# A minibinder interface on a phage tail assembly protein

The binder covers a mostly helical surface of a phage tail assembly protein. Leucine, methionine and aromatic side chains make up much of this surface, with acidic and small polar residues among them and in the connecting loops.

Target sequence: MADKPLKNRTVKLIDGTEIEVRPLKLSLLRPFMSKFALLSSVSEDNDKSMDILIECAQIAMKQFKPELAEDRAALEELLDLPTVYEIIDAASGVQNNETSAVLTSLTK

Starting binder, 80 residues with three helices: NNFFSMSKKGQELIFYSIKIYLKSIRIILDSKDPEKKKKARELAKEQFKIVEKLLNDPDVDFKEILRELSEIRKELKKLQ

Structure prediction before any mutation:
């Protein structure tokens, strides 16, 4: 008997729009990780750090809601800081929220 | 700096590090206490050094990386 927990994680944008979020496919994960890595070079500049985080979220939005990802300025009207954090967290996270299970295996 | 050649456990540690960094940048951007912002930025720098070891050292001990990252997460909780 198959047991398939198929429910995707949901994020609500400023205007109430709900998008489904999940780990990125490899073609988007590459540019996402390349952009995220730049944070190490600008960590003391808050404006540049936020710009990089928004760019990472925009890359992820190409998978989650492509029509919203095309215009950065329009997308920024729909995002706040918590929303950006949730998008990045989901984009880089484990699909079924089992990060602690994988990390627990490292203690064995 | 090659995330895609890492083992599954290494990749999961990178993802864990991203989640920890999001906590630190929230403090850096949102806190009204300059000393908390400064400490969170120092912790972020420490975290990137740990991530650099994870990416560049083929003999790195994943259990030790997990311990180091978890200590940073614990320190960030004190700043909330």
């Amino acid at each position: 008997m198959a047991d398939k927990p198929l429910k995707n994680r949901t994020v609500k944008l400023i205007d109430g729009t709900e998008i489904e979020v999940r780990p990125l496919k490899l073609s988007l994960l590459r540019p996402f990780m390349s952009k995220f890595a730049l944070l190490s070079s600008v960590s003391e500049d808050n404006d540049k750090s936020m710009d990089i985080l928004i760019e990472c979220a925009q890359i992820a939005m190409k998978q989650f809601k492509p029509e919203l990802a095309e215009d950065r300025a329009a997308l920024e009207e729909l995002l706040d800081l918590p929303t950006v954090y949730e998008i990045i967290d989901a984009a880089s996270g484990v699909q079924n929220n089992e990060t602690s299970a994988v990390l627990t295996s490292l203690t064995k | 700096n090659n995330f895609f050649s890492m083992s599954k456990k290494g990749q999961e540690l990178i993802f864990y590090s991203i989640k920890i960094y999001l906590k630190s940048i929230r403090i850096i951007l949102d806190s009204k206490d300059p000393e908390k912002k400064k400490k969170a930025r120092e912790l972020a720098k420490e975290q990137f050094k740990i991530v650099e070891k994870l990416l560049n050292d083929p003999d790195v001990d994943f259990k030790e990386i997990l311990r180091e990252l978890s200590e940073i997460r614990k320190e960030l909780k004190k700043l909330q």

All structures and binding outcomes described here are computed predictions, not measurements. Each variant is made from the best design so far, called the parent, and is compared with it.

## The N-terminal loop and first helix

Phe3Thr + Phe4Leu + Leu29Arg alters the binder's opening loop and the far end of its first helix. In the parent, Phe3 touches target Met33, Phe4 touches target Leu29 and Arg30, and the binder's own Leu29 meets target Asn46 and Met50. The prediction for this combination is a large impairment. The binder can no longer be placed on the target with confidence. Lost aromatic surface and a new charge beside a methionine are both plausible causes.

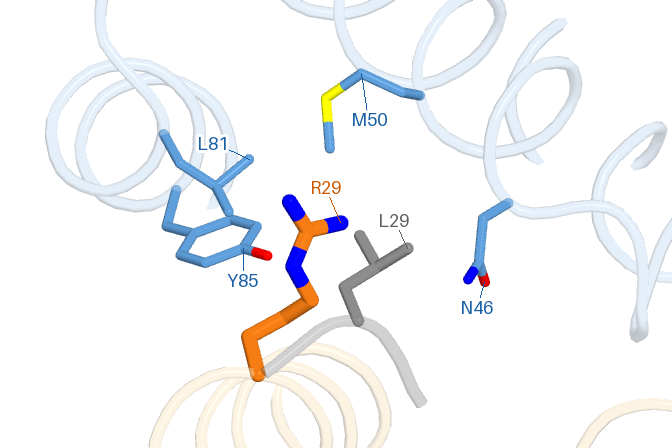
Binder Leu29Arg near target Asn46, Met50, Leu81 and Tyr85, with the old side chain gray, the new one orange and target residues blue. Throughout, dashed lines are the polar contacts of just the one model drawn; the discussion ignores those that don't recur across predictions.

Phe4Pro + Glu12Ala replaces the loop ring that lies on target Leu29 and Arg30, and a first-helix glutamate resting against target Val102. Predicted binding trails that of the parent. Pro4 keeps only target Arg30, while Ala12 touches target Val102 and Leu103. Binder Lys19 also loses its hydrogen bond to the backbone of target Asp89. Proline may cover too little surface or constrain the loop, though this variant alone cannot separate the changes.

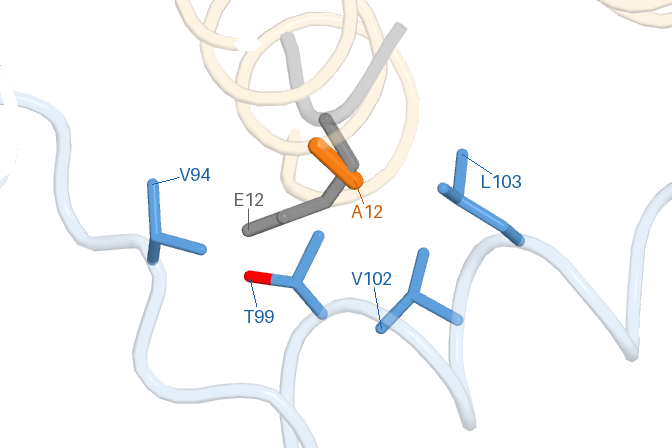
Binder Glu12Ala with target Val94, Thr99, Val102 and Leu103.

Phe15Arg exchanges a first-helix ring lying against target Ser92 for a long, positive side chain. The modelled affinity falls below the parent's. Arg15 hydrogen-bonds to the backbone of target Ser92 and touches Val94, while binder Lys19 loses its hydrogen bond to target Asp89. In this setting, the new contacts apparently do not repay what is given up.

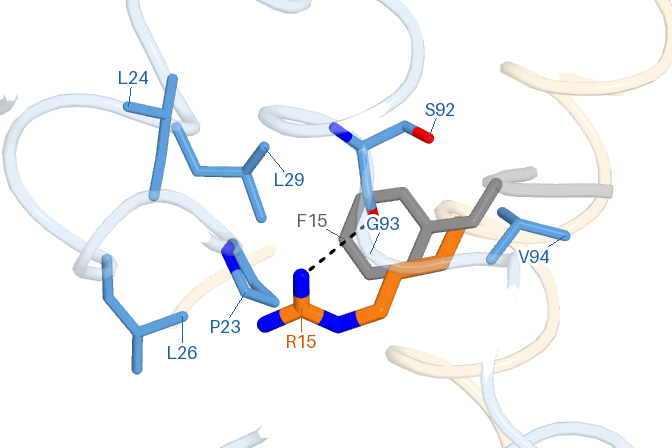
Binder Phe15Arg among target Leu26, Leu29, Ser92, Gly93 and Val94.

Glu12Ala, taken alone, shortens the acidic side chain beside target Val102. This variant is predicted to be a much stronger binder than the parent, and takes its place. Ala12 sits against target Val102 and Leu103, and binder Lys8 gains a salt bridge with target Glu98. A helix-friendly methyl group probably suits this nonpolar patch better than a carboxylate, which is costly to shield from water. The result also points to Phe4Pro as the liability in the earlier pair.

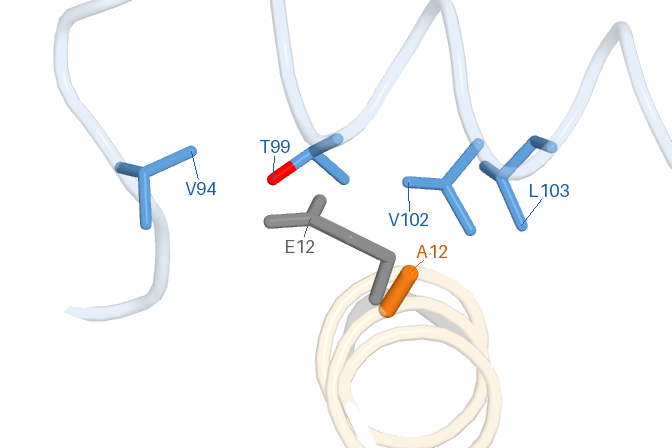
Binder Glu12Ala beside target Val94, Thr99, Val102 and Leu103.

Phe15Arg + Ile25Phe + Arg26Lys runs along the first helix. In the new parent, Phe15 touches target Leu29, Ser92 and Gly93, Ile25 touches target Leu53 and Tyr85, and Arg26 leans on the same tyrosine. The computed effect on binding is favorable, and all three changes are carried forward.

Arg15 hydrogen-bonds to the backbone of target Ser92 and reaches Val94 and Thr99. Phe25 adds target Ser49 and Met50 to the isoleucine's contacts, Lys26 stays on target Tyr85, and binder Tyr21 gains target Leu53. Fuller filling of the hydrophobic surface by Phe25 is a reasonable explanation, since Phe15Arg alone was unfavorable. However, the parent differs now, and neither of the other changes is isolated.

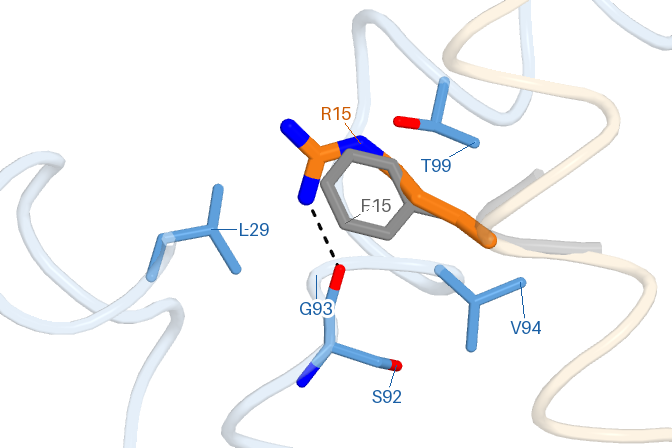
Binder Phe15Arg with target Leu29, Ser92, Gly93, Val94 and Thr99.

## Charged and aromatic contacts across the binding face

Lys19Val + Arg41Ile + Phe62His places a change in each binder helix. Lys19 forms a salt bridge with target Asp89 and touches Val94. Arg41 hydrogen-bonds to target Asn46 and the Ser43 backbone while lying along Glu44, and Phe62 covers target Leu106. The takeaway is that predicted binding deteriorates sharply. Val19, Ile41 and His62 still touch target Val94, Glu44 and Leu106 respectively, but the salt bridge and hydrogen bonds are gone. Those polar losses probably matter, although their shares cannot be assigned here.

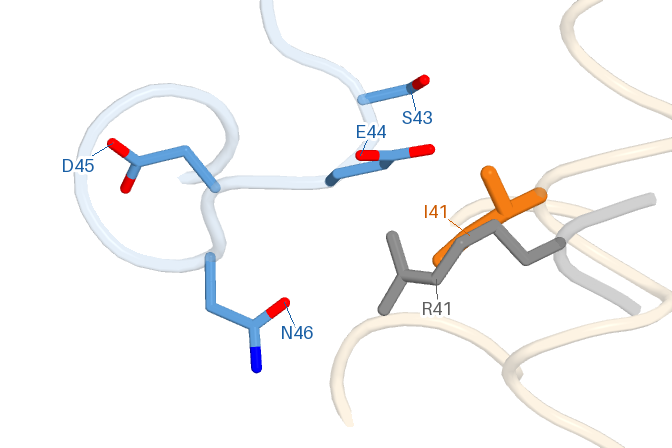
Binder Arg41Ile beside target Ser43, Glu44, Asp45 and Asn46.

Phe3Ile puts a branched aliphatic residue in the opening loop, where the parent's ring spans target Leu29 and Met33. On this target, the expected result is a severe impairment. Ile3 reaches only target Met33, and binder Arg15 loses target Thr99. Hydrophobicity alone seems insufficient at this position, where the ring's length and flat face probably count.

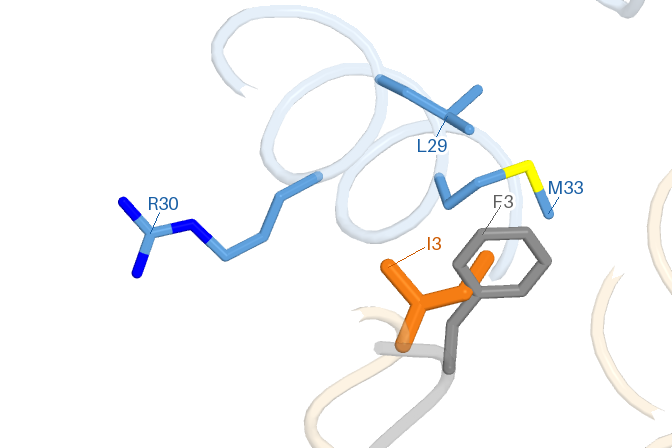
Binder Phe3Ile with target Leu29, Arg30 and Met33.

Lys9Glu + Asp59Asn reverses the charge of a first-helix lysine touching target Val102 and Leu106, and neutralizes a loop aspartate with no lasting target contact. Modelled binding falls far behind that of the parent. Glu9 keeps the same neighbors and Asn59 stays uninvolved, so the contacts do not explain the result. Repulsion from target Glu98 is one untested possibility.

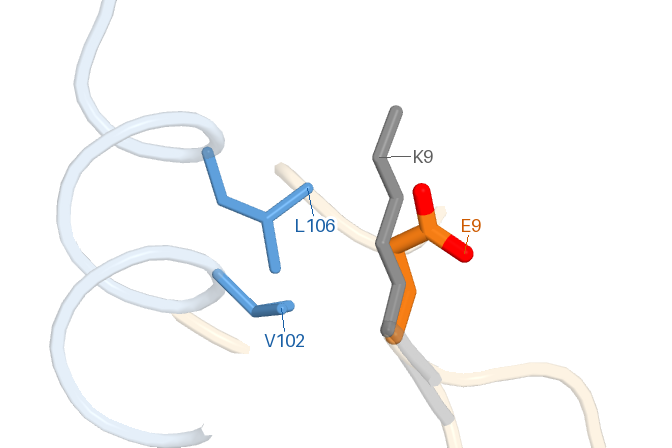
Binder Lys9Glu with target Val102 and Leu106.

Phe48Gln substitutes an amide for the second-helix ring that covers target Leu39 and Ser40. The affinity it is predicted to confer is far below the parent's. Gln48 hydrogen-bonds to target Ser40 but lets go of Leu39. Nearby, binder Tyr21 loses target Leu39 and Leu53, and binder Phe25 trades target Met50 for Leu39 and Ser43. Phe48 appears to support a cluster of aromatic contacts in a way that a hydrogen bond cannot.

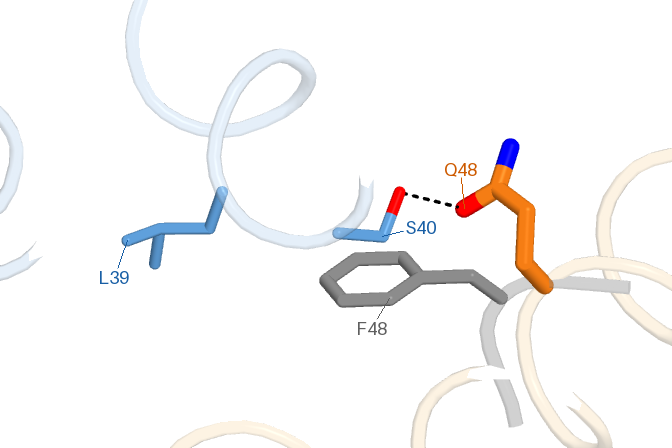
Binder Phe48Gln with target Leu39 and Ser40.

Lys9Leu + Tyr16Ala + Leu22Arg alters the binding face of the first helix. Lys9 meets target Val102 and Leu106, Tyr16 meets target Leu103, and Leu22 sits against target Ile88 and Asp89. The variant is computed to be a far weaker binder than the parent. No reliable bound arrangement emerges, so new contacts cannot be read. Forcing a charge against target Ile88 could be responsible, as could removing the tyrosine ring.

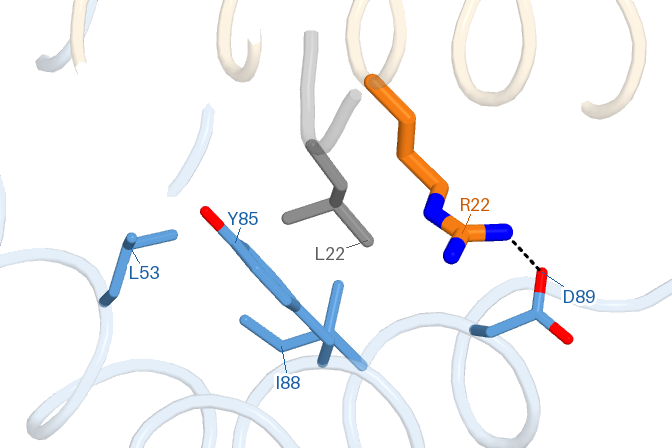
Binder Leu22Arg near target Leu53, Tyr85, Ile88 and Asp89.

Arg41Ile, by itself, replaces the second-helix arginine that touches target Glu44 and hydrogen-bonds to Ser43 and Asn46. Its predicted effect on binding is strongly detrimental. Ile41 touches target Ser43 and Glu44, but its side chain cannot donate hydrogen bonds. The binder's distant opening loop also loses target Leu29, Arg30 and Met33, which suggests that the arginine helps set how the whole binder sits.

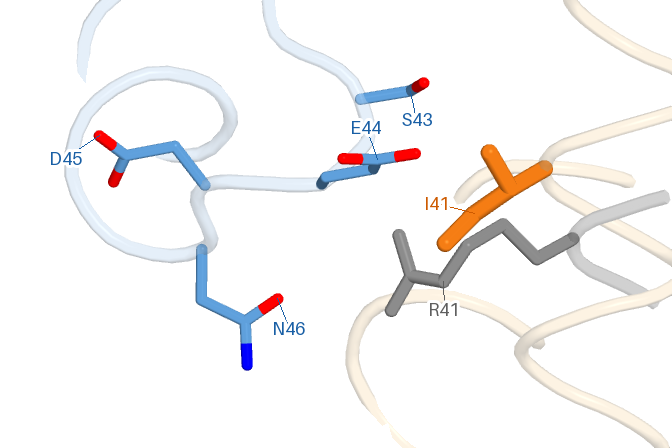
Binder Arg41Ile with target Ser43, Glu44, Asp45 and Asn46.

## The first helix and its flanking contacts

Arg15Ser + Phe25Leu shortens two first-helix side chains. Arg15 bonds to the backbone of target Ser92 and lies over Val94 and Thr99, while Phe25 spans target Ser49, Met50, Leu53 and Tyr85. In short, modelled binding deteriorates greatly. Ser15 preserves the hydrogen bond but none of the arginine's packing, and Leu25 only grazes target Leu53 and Tyr85. Binder Lys26 loses target Tyr85 as well. Reduced coverage at either or both positions is the likely cost.

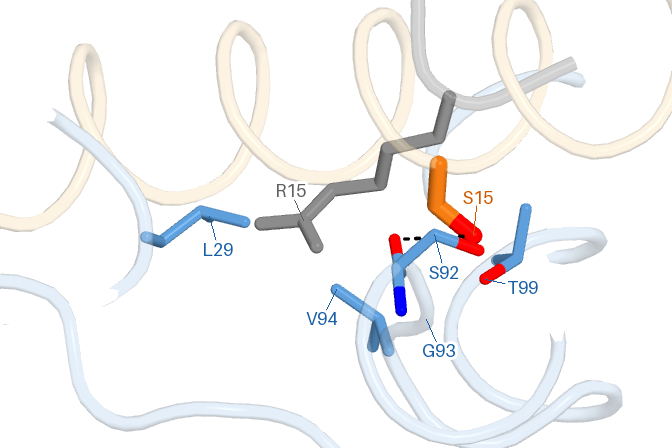
Binder Arg15Ser with target Leu29, Ser92, Gly93, Val94 and Thr99.

Ile14Val + Leu66His trims a first-helix residue with no persistent target contact and replaces a third-helix leucine touching target Leu106. The prediction is a probable improvement, and this variant becomes the parent. Val14 still has no regular partner, whereas His66 touches target Leu103 as well as Leu106. The histidine ring may cover these leucines while leaving a polar edge open to water, but an indirect contribution from Val14 cannot be excluded.

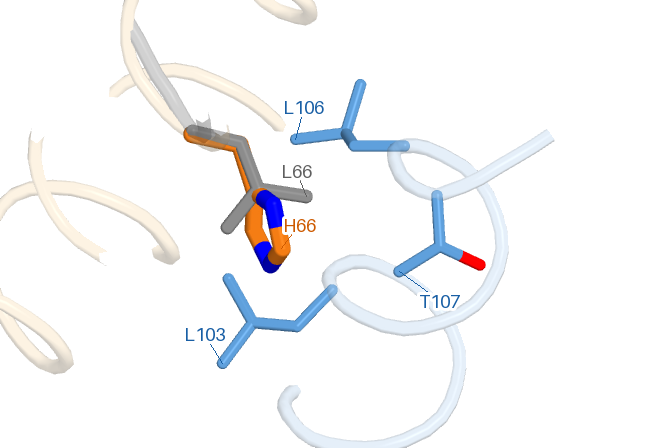
Binder Leu66His with target Leu103, Leu106 and Thr107.

Ala12Ser + Tyr21Phe + Phe25Met returns to the first helix. Ala12 touches target Val102 and Leu103, Tyr21 touches target Phe36, Leu39 and Leu53, and Phe25 covers target Ser49, Met50, Leu53 and Tyr85. Expected binding trails the parent's by a wide margin. Ser12 keeps its neighbors, but Phe21 loses target Leu53, and Met25 retains only that leucine. Thinner packing there is a plausible cause, though the serine hydroxyl may also be unwelcome in its nonpolar patch.

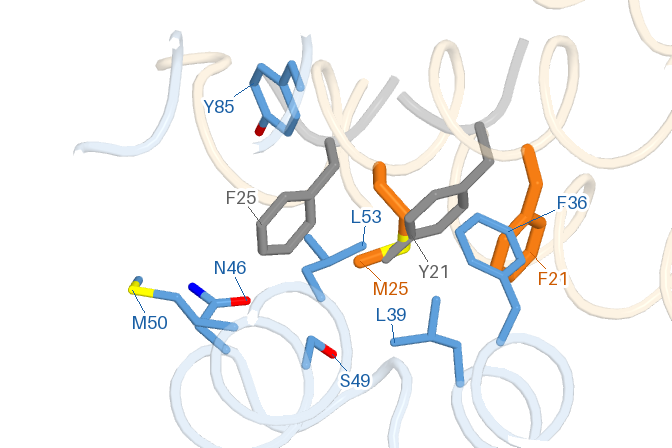
Binder Phe25Met and Tyr21Phe among target Phe36, Leu39, Ser49, Met50, Leu53 and Tyr85.

Phe3Ile + Glu35Arg replaces the loop ring, which in this parent rests on target Met33, and reverses a second-helix charge that does not regularly meet the target. The computed affinity is much lower than the parent's. Neither new residue holds a stable contact, binder Arg15 loses target Thr99, and binder Phe62 loses target Leu106. Given its earlier result alone, Phe3Ile is the likelier cause.

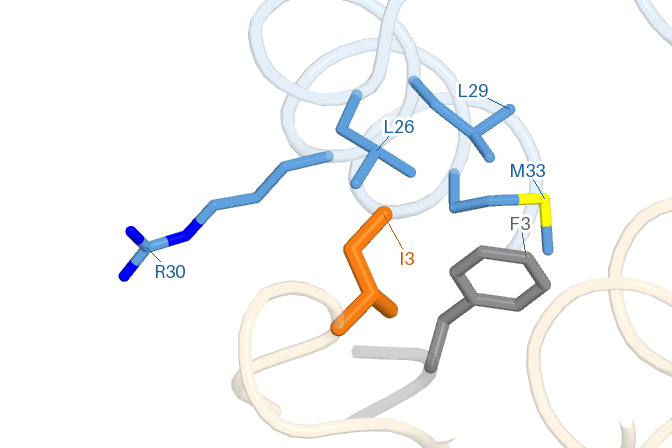
Binder Phe3Ile with target Leu26, Leu29, Arg30 and Met33.

Arg41Ile is now made in a parent whose arginine forms a salt bridge with target Glu44, alongside its hydrogen bonds to Ser43 and Asn46. The variant is predicted to bind far more weakly than the parent. Ile41 merely rests against target Ser43 and Glu44, while binder Tyr21 loses target Leu39 and Leu53, and binder Arg15 loses target Val94. The remote losses differ from before, but again suggest that this polar attachment positions the rest of the interface.

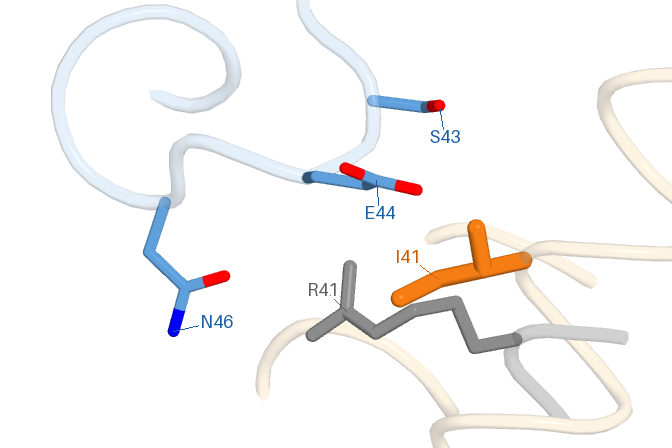
Binder Arg41Ile next to target Ser43, Glu44 and Asn46.

## The interface as a whole

The best design overall carries Glu12Ala + Ile14Val + Phe15Arg + Ile25Phe + Arg26Lys + Leu66His. It is predicted to bind far better than the starting binder, with a confidently modelled interface.

Final sequence: NNFFSMSKKGQALVRYSIKIYLKSFKIILDSKDPEKKKKARELAKEQFKIVEKLLNDPDVDFKEIHRELSEIRKELKKLQ

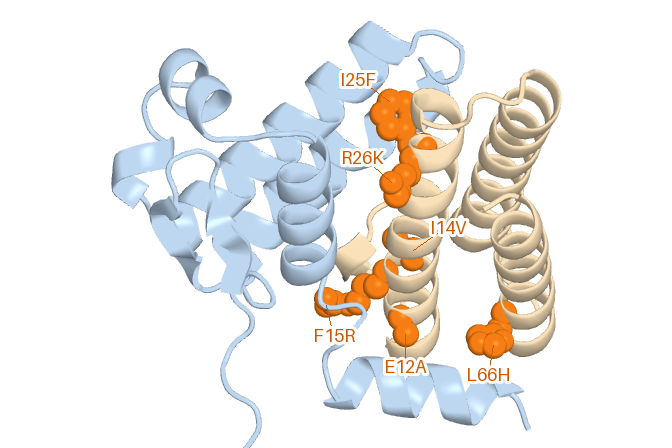
The whole final complex, with the target pale blue, the binder pale orange and side chains that differ from the start as orange spheres.

The predictions favor broad hydrophobic coverage of this target. Binder Tyr21, Phe25 and Phe48 set aromatic rings against target Phe36, Leu39, Met50, Leu53 and Tyr85, with binder Ile18 and Leu22 continuing the nonpolar face. In the opening loop, phenylalanines at binder positions 3 and 4 are preferred over target Leu26, Leu29, Arg30 and Met33. Single changes support the rings at positions 3 and 48, while evidence for the other rings comes from combinations.

Against the target's C-terminal helix, the clearest preference is for small, nonpolar alanine at binder position 12. Binder Lys9, Tyr16, Phe62 and His66 extend that cover over target Val102, Leu103 and Leu106. At target Ser43, Glu44 and Asn46, the predictions consistently favor the reach, charge and hydrogen bonding of binder Arg41 over isoleucine. Binder Arg15 is a more conditional choice, favored only in company with other changes.

The models argue against a carboxylate at binder position 12, an isoleucine at 3 or 41, and trading the ring at 48 for a polar contact. With less certainty, they also disfavor proline at 4, glutamate at 9, nonaromatic residues at 25, and arginine in place of the leucines at 22 and 29.